Side-chain swaps in a nanobody directed at an alkyl hydroperoxide reductase

A tryptophan in a surface loop marks the binding site on this alkyl hydroperoxide reductase from Balneolaceae, beside helices bearing both hydrophobic and charged side chains. Nothing here is measured at the bench: all structures and effects on binding are computational predictions.

Target sequence: MKTFLVFVLILMFGITTPGDKILVNATADQIVEKIAEFKNEKPVLVNFWATWCAPCIEEFPFLMKLNKEYEGQFKLIFVSGDFEEAREDAVAFLKKQGVDFETYFKVGKDNDFITTISNEWTGALPFTIVYNKKGEVSAAWEGKAEFETFESELLNVINED

Starting nanobody: QVQLVESGGGLVRTGGSLRLSCAASGSDLSDYAFKWYRQAPGLQREWIATILNSDYEYYASSVEGRFTGSRENEETVYLYLNNLEPEDTAVYYCEVRDRYGRLSYWGQGTQVTVSS

Predicted starting complex, target first:
Amino acid sequence: MKTFLVFVLILMFGITTPGDKILVNATADQIVEKIAEFKNEKPVLVNFWATWCAPCIEEFPFLMKLNKEYEGQFKLIFVSGDFEEAREDAVAFLKKQGVDFETYFKVGKDNDFITTISNEWTGALPFTIVYNKKGEVSAAWEGKAEFETFESELLNVINED
Amino acid sequence: QVQLVESGGGLVRTGGSLRLSCAASGSDLSDYAFKWYRQAPGLQREWIATILNSDYEYYASSVEGRFTGSRENEETVYLYLNNLEPEDTAVYYCEVRDRYGRLSYWGQGTQVTVSS
């Protein structure tokens, strides 16, 4: 009788869908750790965005195009700066954009987060950082970019060897 | 300093329609996305729509297919509420947020009441 309940709990624990992982809470330190996972493997491009940020939304398709065209040659990381009441908004946007990989939802105090990520970042969105294969910052900028800018900065770190 | 005013709420029967508007005044709003939220009595505020322009409009699953937004210009958005049901009864708010995410601007809200 009680053995049957244990099996049900195990099955329910295994039924959780991958969709619950599209937007995962992360501190700045956890983002830095995620970037470091690719050190000596591939370059990383990190994009900080939010659903209230019109230029973030406007450039997002360029990043999706970049990810498709350079699949396997770099890691794309998205970090949302939205507040909790906009979590569903952020998830809906990511799905509409065709994102099918884990992305992050910023947690922690804004000033601590910003300074941990970059001393040159004012906190304005969008913000993009490109890391080379050694985990070093190659480029960082605030503001909307065109596809050609994203591509040029990415090729710099792909071709660096 | 941005000020937002929602309007167009009212009492409608189940299956009815309303058009809400959000009028903004203040600084240049071209880089702002307008969001619609609603709050029923005793419930948490619920995100329902984000409207940047005709290419970037998306909706909560609870209203998708029934609600449609449009941006008239940098200062005005509309939300068309169709096939309204009693559970859509709420105060509807619009919101914008500055480029740093530190200041949010909200309207006073407009009441939508859907009777059976």

Residues are numbered sequentially along each chain, not by an antibody scheme. Initially, the binder's CDR1 and CDR3 meet the target's Trp52, while CDR2 and framework Trp47 lie against the helices carrying the target's Ile57 and Asp89. Each design makes one swap in the running best, beginning with the starting nanobody.

1. Swapping Tyr58 to Lys in CDR2 is computed to be strongly unfavorable. The tyrosine hydrogen-bonds to the target's Asp89 and rests against Asp89, Ala92 and Phe93. Lysine could in principle pair with the aspartate, but no reliable pose emerges, suggesting that charge cannot substitute for the ring.

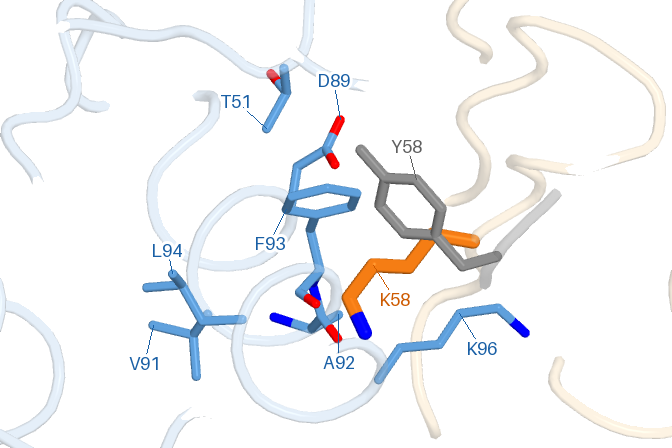
Tyr58 to Lys, overlaid on the earlier pose, with the old side chain gray, the new one orange and target residues, including Asp89 and Phe93, blue. The close-ups each come from a single predicted structure, whose polar contacts are dashed; a bond that most other predictions lack is treated as absent in the text.

2. Tyr56 to Asp, also in CDR2, is computed to be roughly neutral. Ring packing against the target's Ile57, Glu58 and Pro61 gives way to a salt bridge with its Lys96, perhaps an even trade. The running best is unchanged.

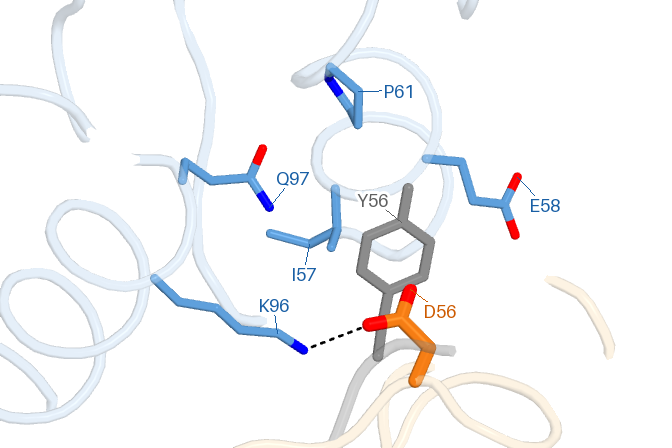
Tyr56 to Asp, with target Ile57, Glu58, Pro61 and Lys96.

3. In CDR3, Asp98 to Ser is computed to be highly unfavorable. The aspartate only grazes the target's Trp52, yet the serine design cannot be placed with confidence. So little contact does not explain the loss; the aspartate may help shape its own loop.

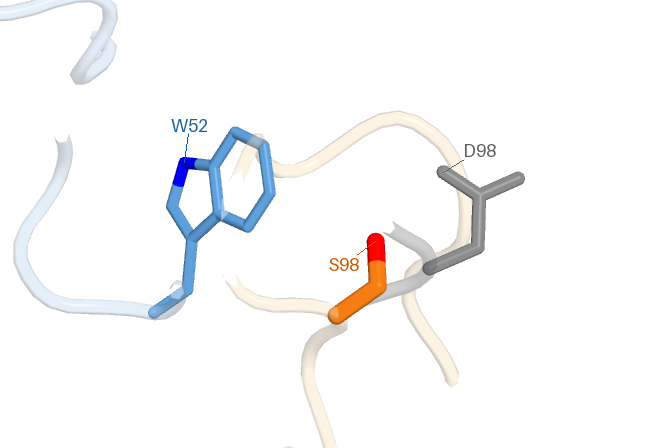
Asp98 to Ser, overlaid on the earlier pose, near target Trp52.

4. The neighboring swap, Arg99 to Pro, is computed to be favorable and gives a new running best. Arginine brushes the target's Trp52, Ala124 and Leu125; proline brushes just Trp52 and Leu125. With no contact gained, the benefit may come from proline stiffening CDR3.

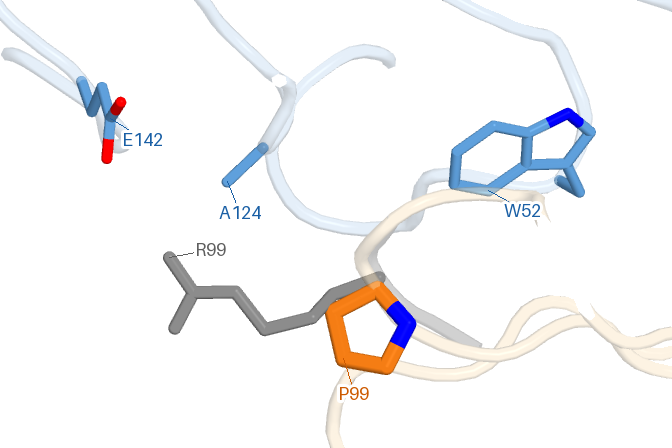
Arg99 to Pro, with target Trp52, Ala124 and Glu142.

5. Tyr58 to Glu is computed to be strongly unfavorable. In the running best, the tyrosine retains its earlier contacts and also reaches the target's Lys96. Glutamate yields no dependable pose, plausibly because it removes the ring and brings negative charge toward the target's Asp89.

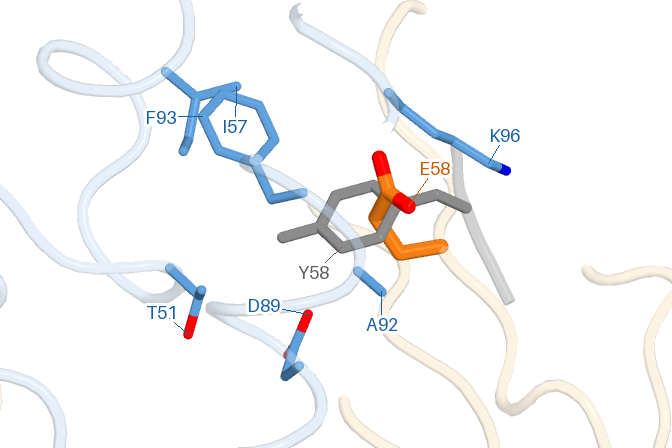
Tyr58 to Glu, with target Asp89, Ala92, Phe93 and Lys96.

6. For Ala33 to Ser in CDR1, the effect is computed to be unfavorable. Both residues sit against the target's Trp52, but binder Asp31 loses contact with target Pro55, as does binder Tyr100 with target Ala124. A hydroxyl may suit the indole's surroundings less well than a plain methyl.

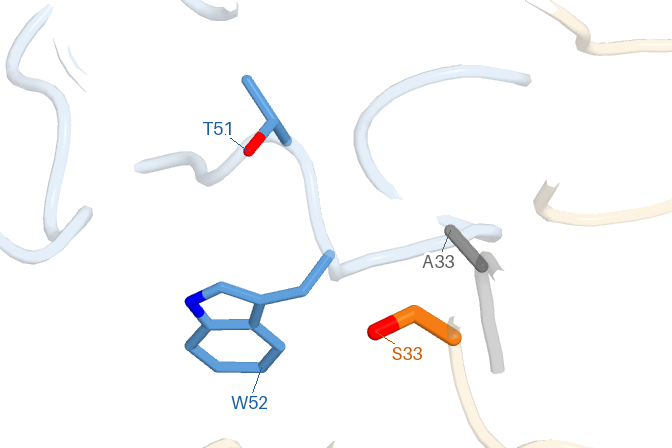
Ala33 to Ser, with target Thr51 and Trp52.

7. Ser30 to Thr, also in CDR1, is computed to make little difference and is not retained. Serine skims the target's Ala54, while threonine has no lasting contact, consistent with a peripheral position. The salt bridge from binder Arg97 to target Glu85 also disappears, without evident cost.

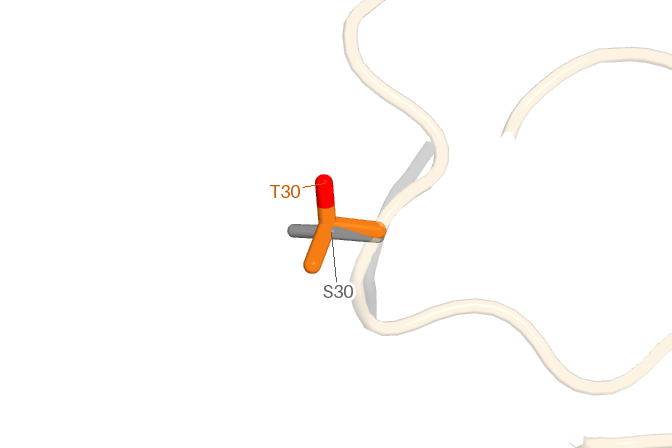
Ser30 to Thr, with no target residue near enough to draw.

8. Replacing Tyr58 with Met is computed to be unfavorable. Methionine still lies against the target's Ala92, Phe93 and Lys96 but gives up Asp89. Binder Tyr37 gains contact with target Glu85, while binder Asp31, Lys35 and Arg97 lose interactions. Hydrophobic bulk apparently does only part of the tyrosine's job.

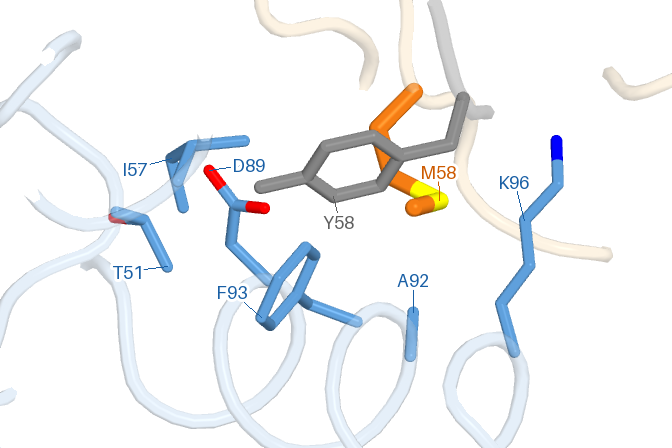
Tyr58 to Met, with target Asp89, Ala92, Phe93 and Lys96.

9. Tyr56 to Phe is computed to be favorable, and joins Pro99 in the running best. The ring keeps the target's Ile57 and Pro61 and regains Glu58, although binder Asp31 leaves target Pro55 and binder Tyr58 leaves target Lys96. The hydroxyl had no hydrogen bond to the target, so a nonpolar ring may fit this patch better.

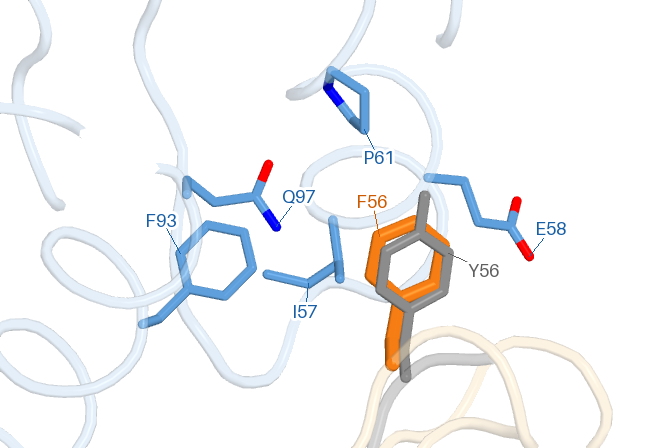
Tyr56 to Phe, with target Ile57, Glu58 and Pro61.

10. In CDR3, Arg97 to Ile is computed to be strongly unfavorable. Arginine lies against the target's Trp52 and Phe83 and pairs with Glu85; isoleucine retains only Trp52. Binder Lys35 also loses packing, and new contacts from binder Tyr37 and Leu52 do not compensate. Arginine's reach may matter as much as its charge, since design 7 loses the salt bridge with little effect.

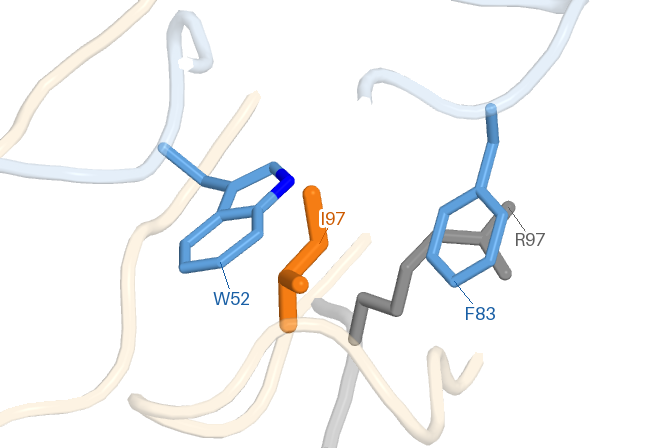
Arg97 to Ile, with the earlier binder overlaid on the new pose, near target Trp52 and Phe83.

11. Further along CDR3, Gly101 to Ile is computed to be very unfavorable. Glycine lightly touches the target's Trp52 and Phe83, whereas isoleucine finds no steady partner. Binder Asp31, Pro99 and Arg102 gain contacts with target Ala54, Trp52 and Asp110, respectively, so contacts alone do not explain the result. A bulky, branched side chain may distort the loop.

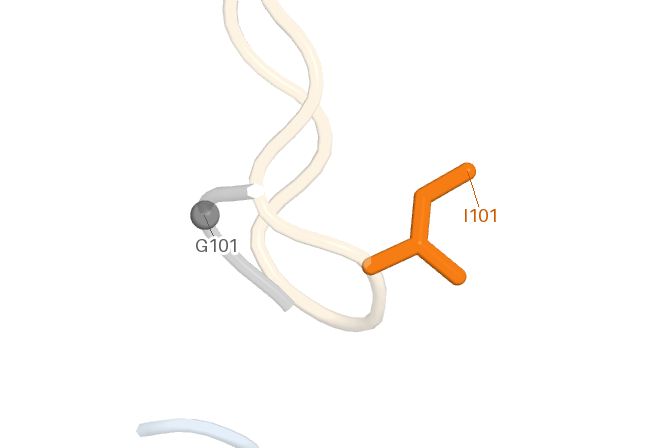
Gly101 to Ile, with the earlier binder overlaid on the new pose and no target residue within drawing range.

12. Tyr58 to Trp is computed to be favorable and is carried forward with Phe56 and Pro99. Tryptophan preserves the packing on the target's Asp89, Ala92 and Phe93, extends to Thr51 and Ile57, and hydrogen-bonds to both the side chain and backbone of Asp89. Binder Glu57 gains a backbone hydrogen bond to target Lys96, though binder Lys35 no longer packs against Asp89. The indole seems to combine a broader surface with the hydrogen bonding that methionine lacks.

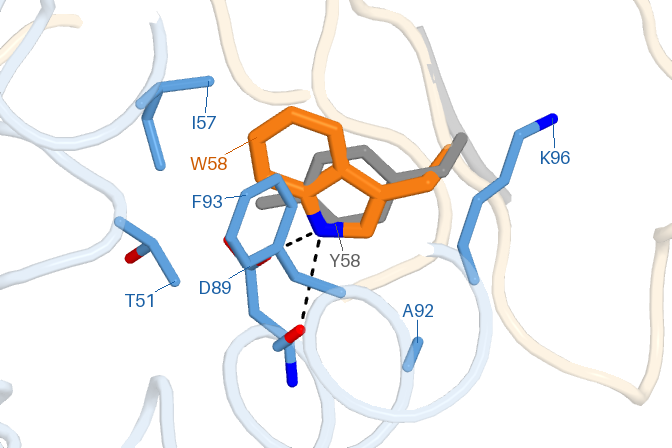
Tyr58 to Trp, with target Thr51, Ile57, Asp89, Ala92 and Phe93.

13. The swap of Phe56 to Arg is computed to be strongly unfavorable. The binder adopts a different pose, in which arginine abandons the target's Ile57, Glu58 and Pro61 for a hydrogen bond to Thr51 and a salt bridge with Asp89. These polar links apparently cannot repay the loss of the earlier arrangement.

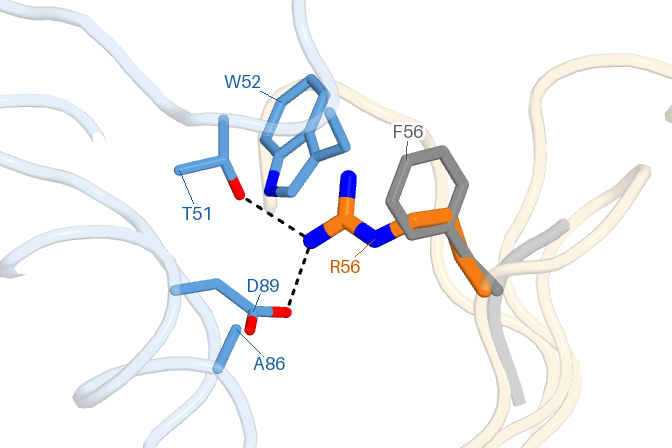
Phe56 to Arg, with the earlier binder overlaid on the new pose, near target Thr51 and Asp89.

14. Gly101 to Asp is computed to be about neutral, leaving the running best in place. Like isoleucine, aspartate makes no persistent target contact, but binder Arg102 now meets the target's Trp52 and hydrogen-bonds to the Gly123 backbone. Glycine is thus replaceable, perhaps by side chains that tolerate water and strain the loop less.

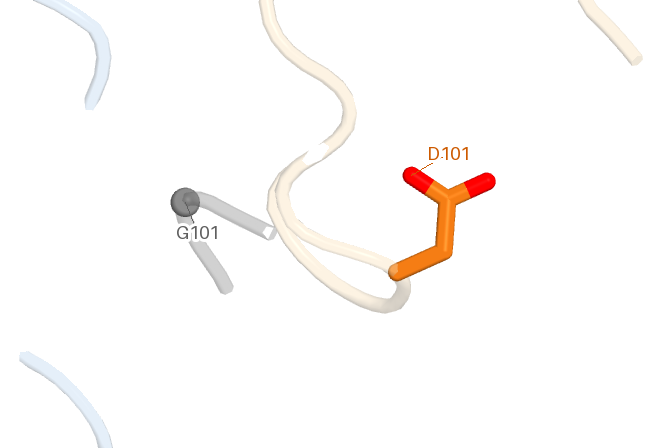
Gly101 to Asp, with the earlier binder overlaid on the new pose and no target residue close enough to show.

15. In CDR1, Asp31 to Ser is computed to have essentially no effect and is not adopted. Aspartate grazes the target's Ala54, and serine grazes Ala54 and Pro55. The charge appears dispensable here.

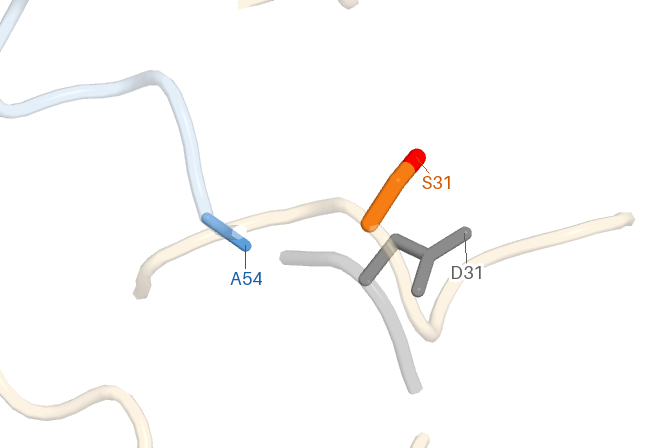
Asp31 to Ser, beside target Ala54.

16. Asp98 to Asn is computed to be unfavorable. Both residues make only glancing contact with the target's Trp52, and a new salt bridge from binder Arg102 to target Asp110 does not rescue the design. Taken with the serine result, this suggests that the carboxylate supports CDR3 and that a similarly shaped amide only partly replaces it.

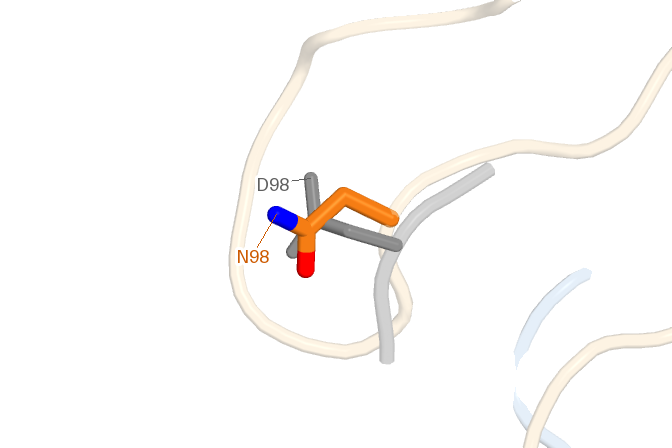
Asp98 to Asn, with no target residue near enough to draw.

17. Exchanging Phe56 for Leu is computed to be unfavorable. Leucine holds the target's Ile57 but not Glu58 or Pro61. Binder Glu57 loses its hydrogen bond to target Lys96, and binder Trp58 its packing on target Asp89. A flat ring probably spans this patch better than a branched chain.

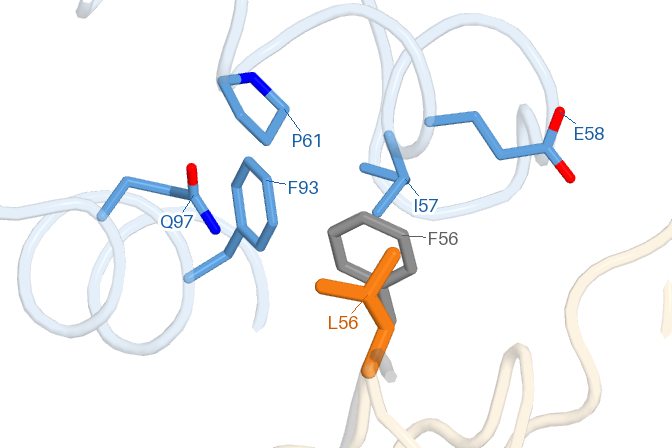
Phe56 to Leu, with target Ile57, Glu58 and Pro61.

Design 12 is the best overall. Combining Tyr56 to Phe, Tyr58 to Trp and Arg99 to Pro, it has a confidently modelled interface and is computed to be far more favorable than the start.

Final nanobody: QVQLVESGGGLVRTGGSLRLSCAASGSDLSDYAFKWYRQAPGLQREWIATILNSDFEWYASSVEGRFTGSRENEETVYLYLNNLEPEDTAVYYCEVRDPYGRLSYWGQGTQVTVSS

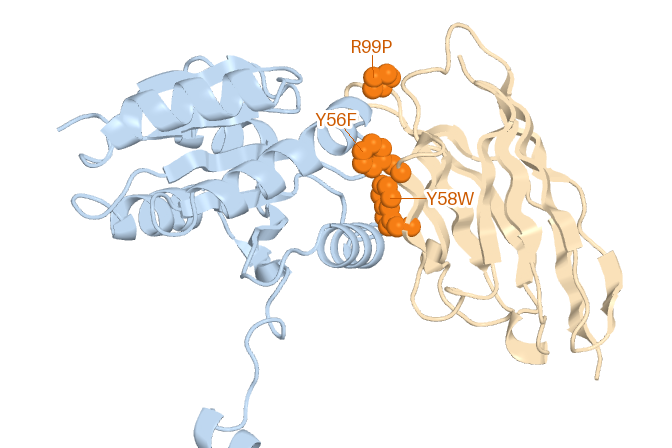
The final complex, with the target pale blue, the binder pale orange and the changed side chains as orange spheres.

The predictions favor an interface built on aromatic residues in CDR2. Binder position 58 prefers a large ring that covers the target's Ala92 and Phe93 and hydrogen-bonds to Asp89, best supplied by tryptophan. Position 56 prefers phenylalanine against the target's Ile57, Glu58 and Pro61, although aspartate roughly matches tyrosine. Binder Lys35, Trp47 and Thr50 also engage the target's Asp89, and binder Leu52 rests on its Ala54 and Ile57, but no alternatives to these are tested.

Around the target's Trp52, the predictions favor alanine at binder position 33, a long arginine at 97 reaching target Phe83 and Glu85, and aspartate and proline at 98 and 99, probably for loop shape. Positions 30 and 31 tolerate the small polar swaps tried. They argue against charged or nonaromatic residues at 58, arginine or leucine at 56, removal of the carboxylate at 98, and isoleucine at 97 or 101.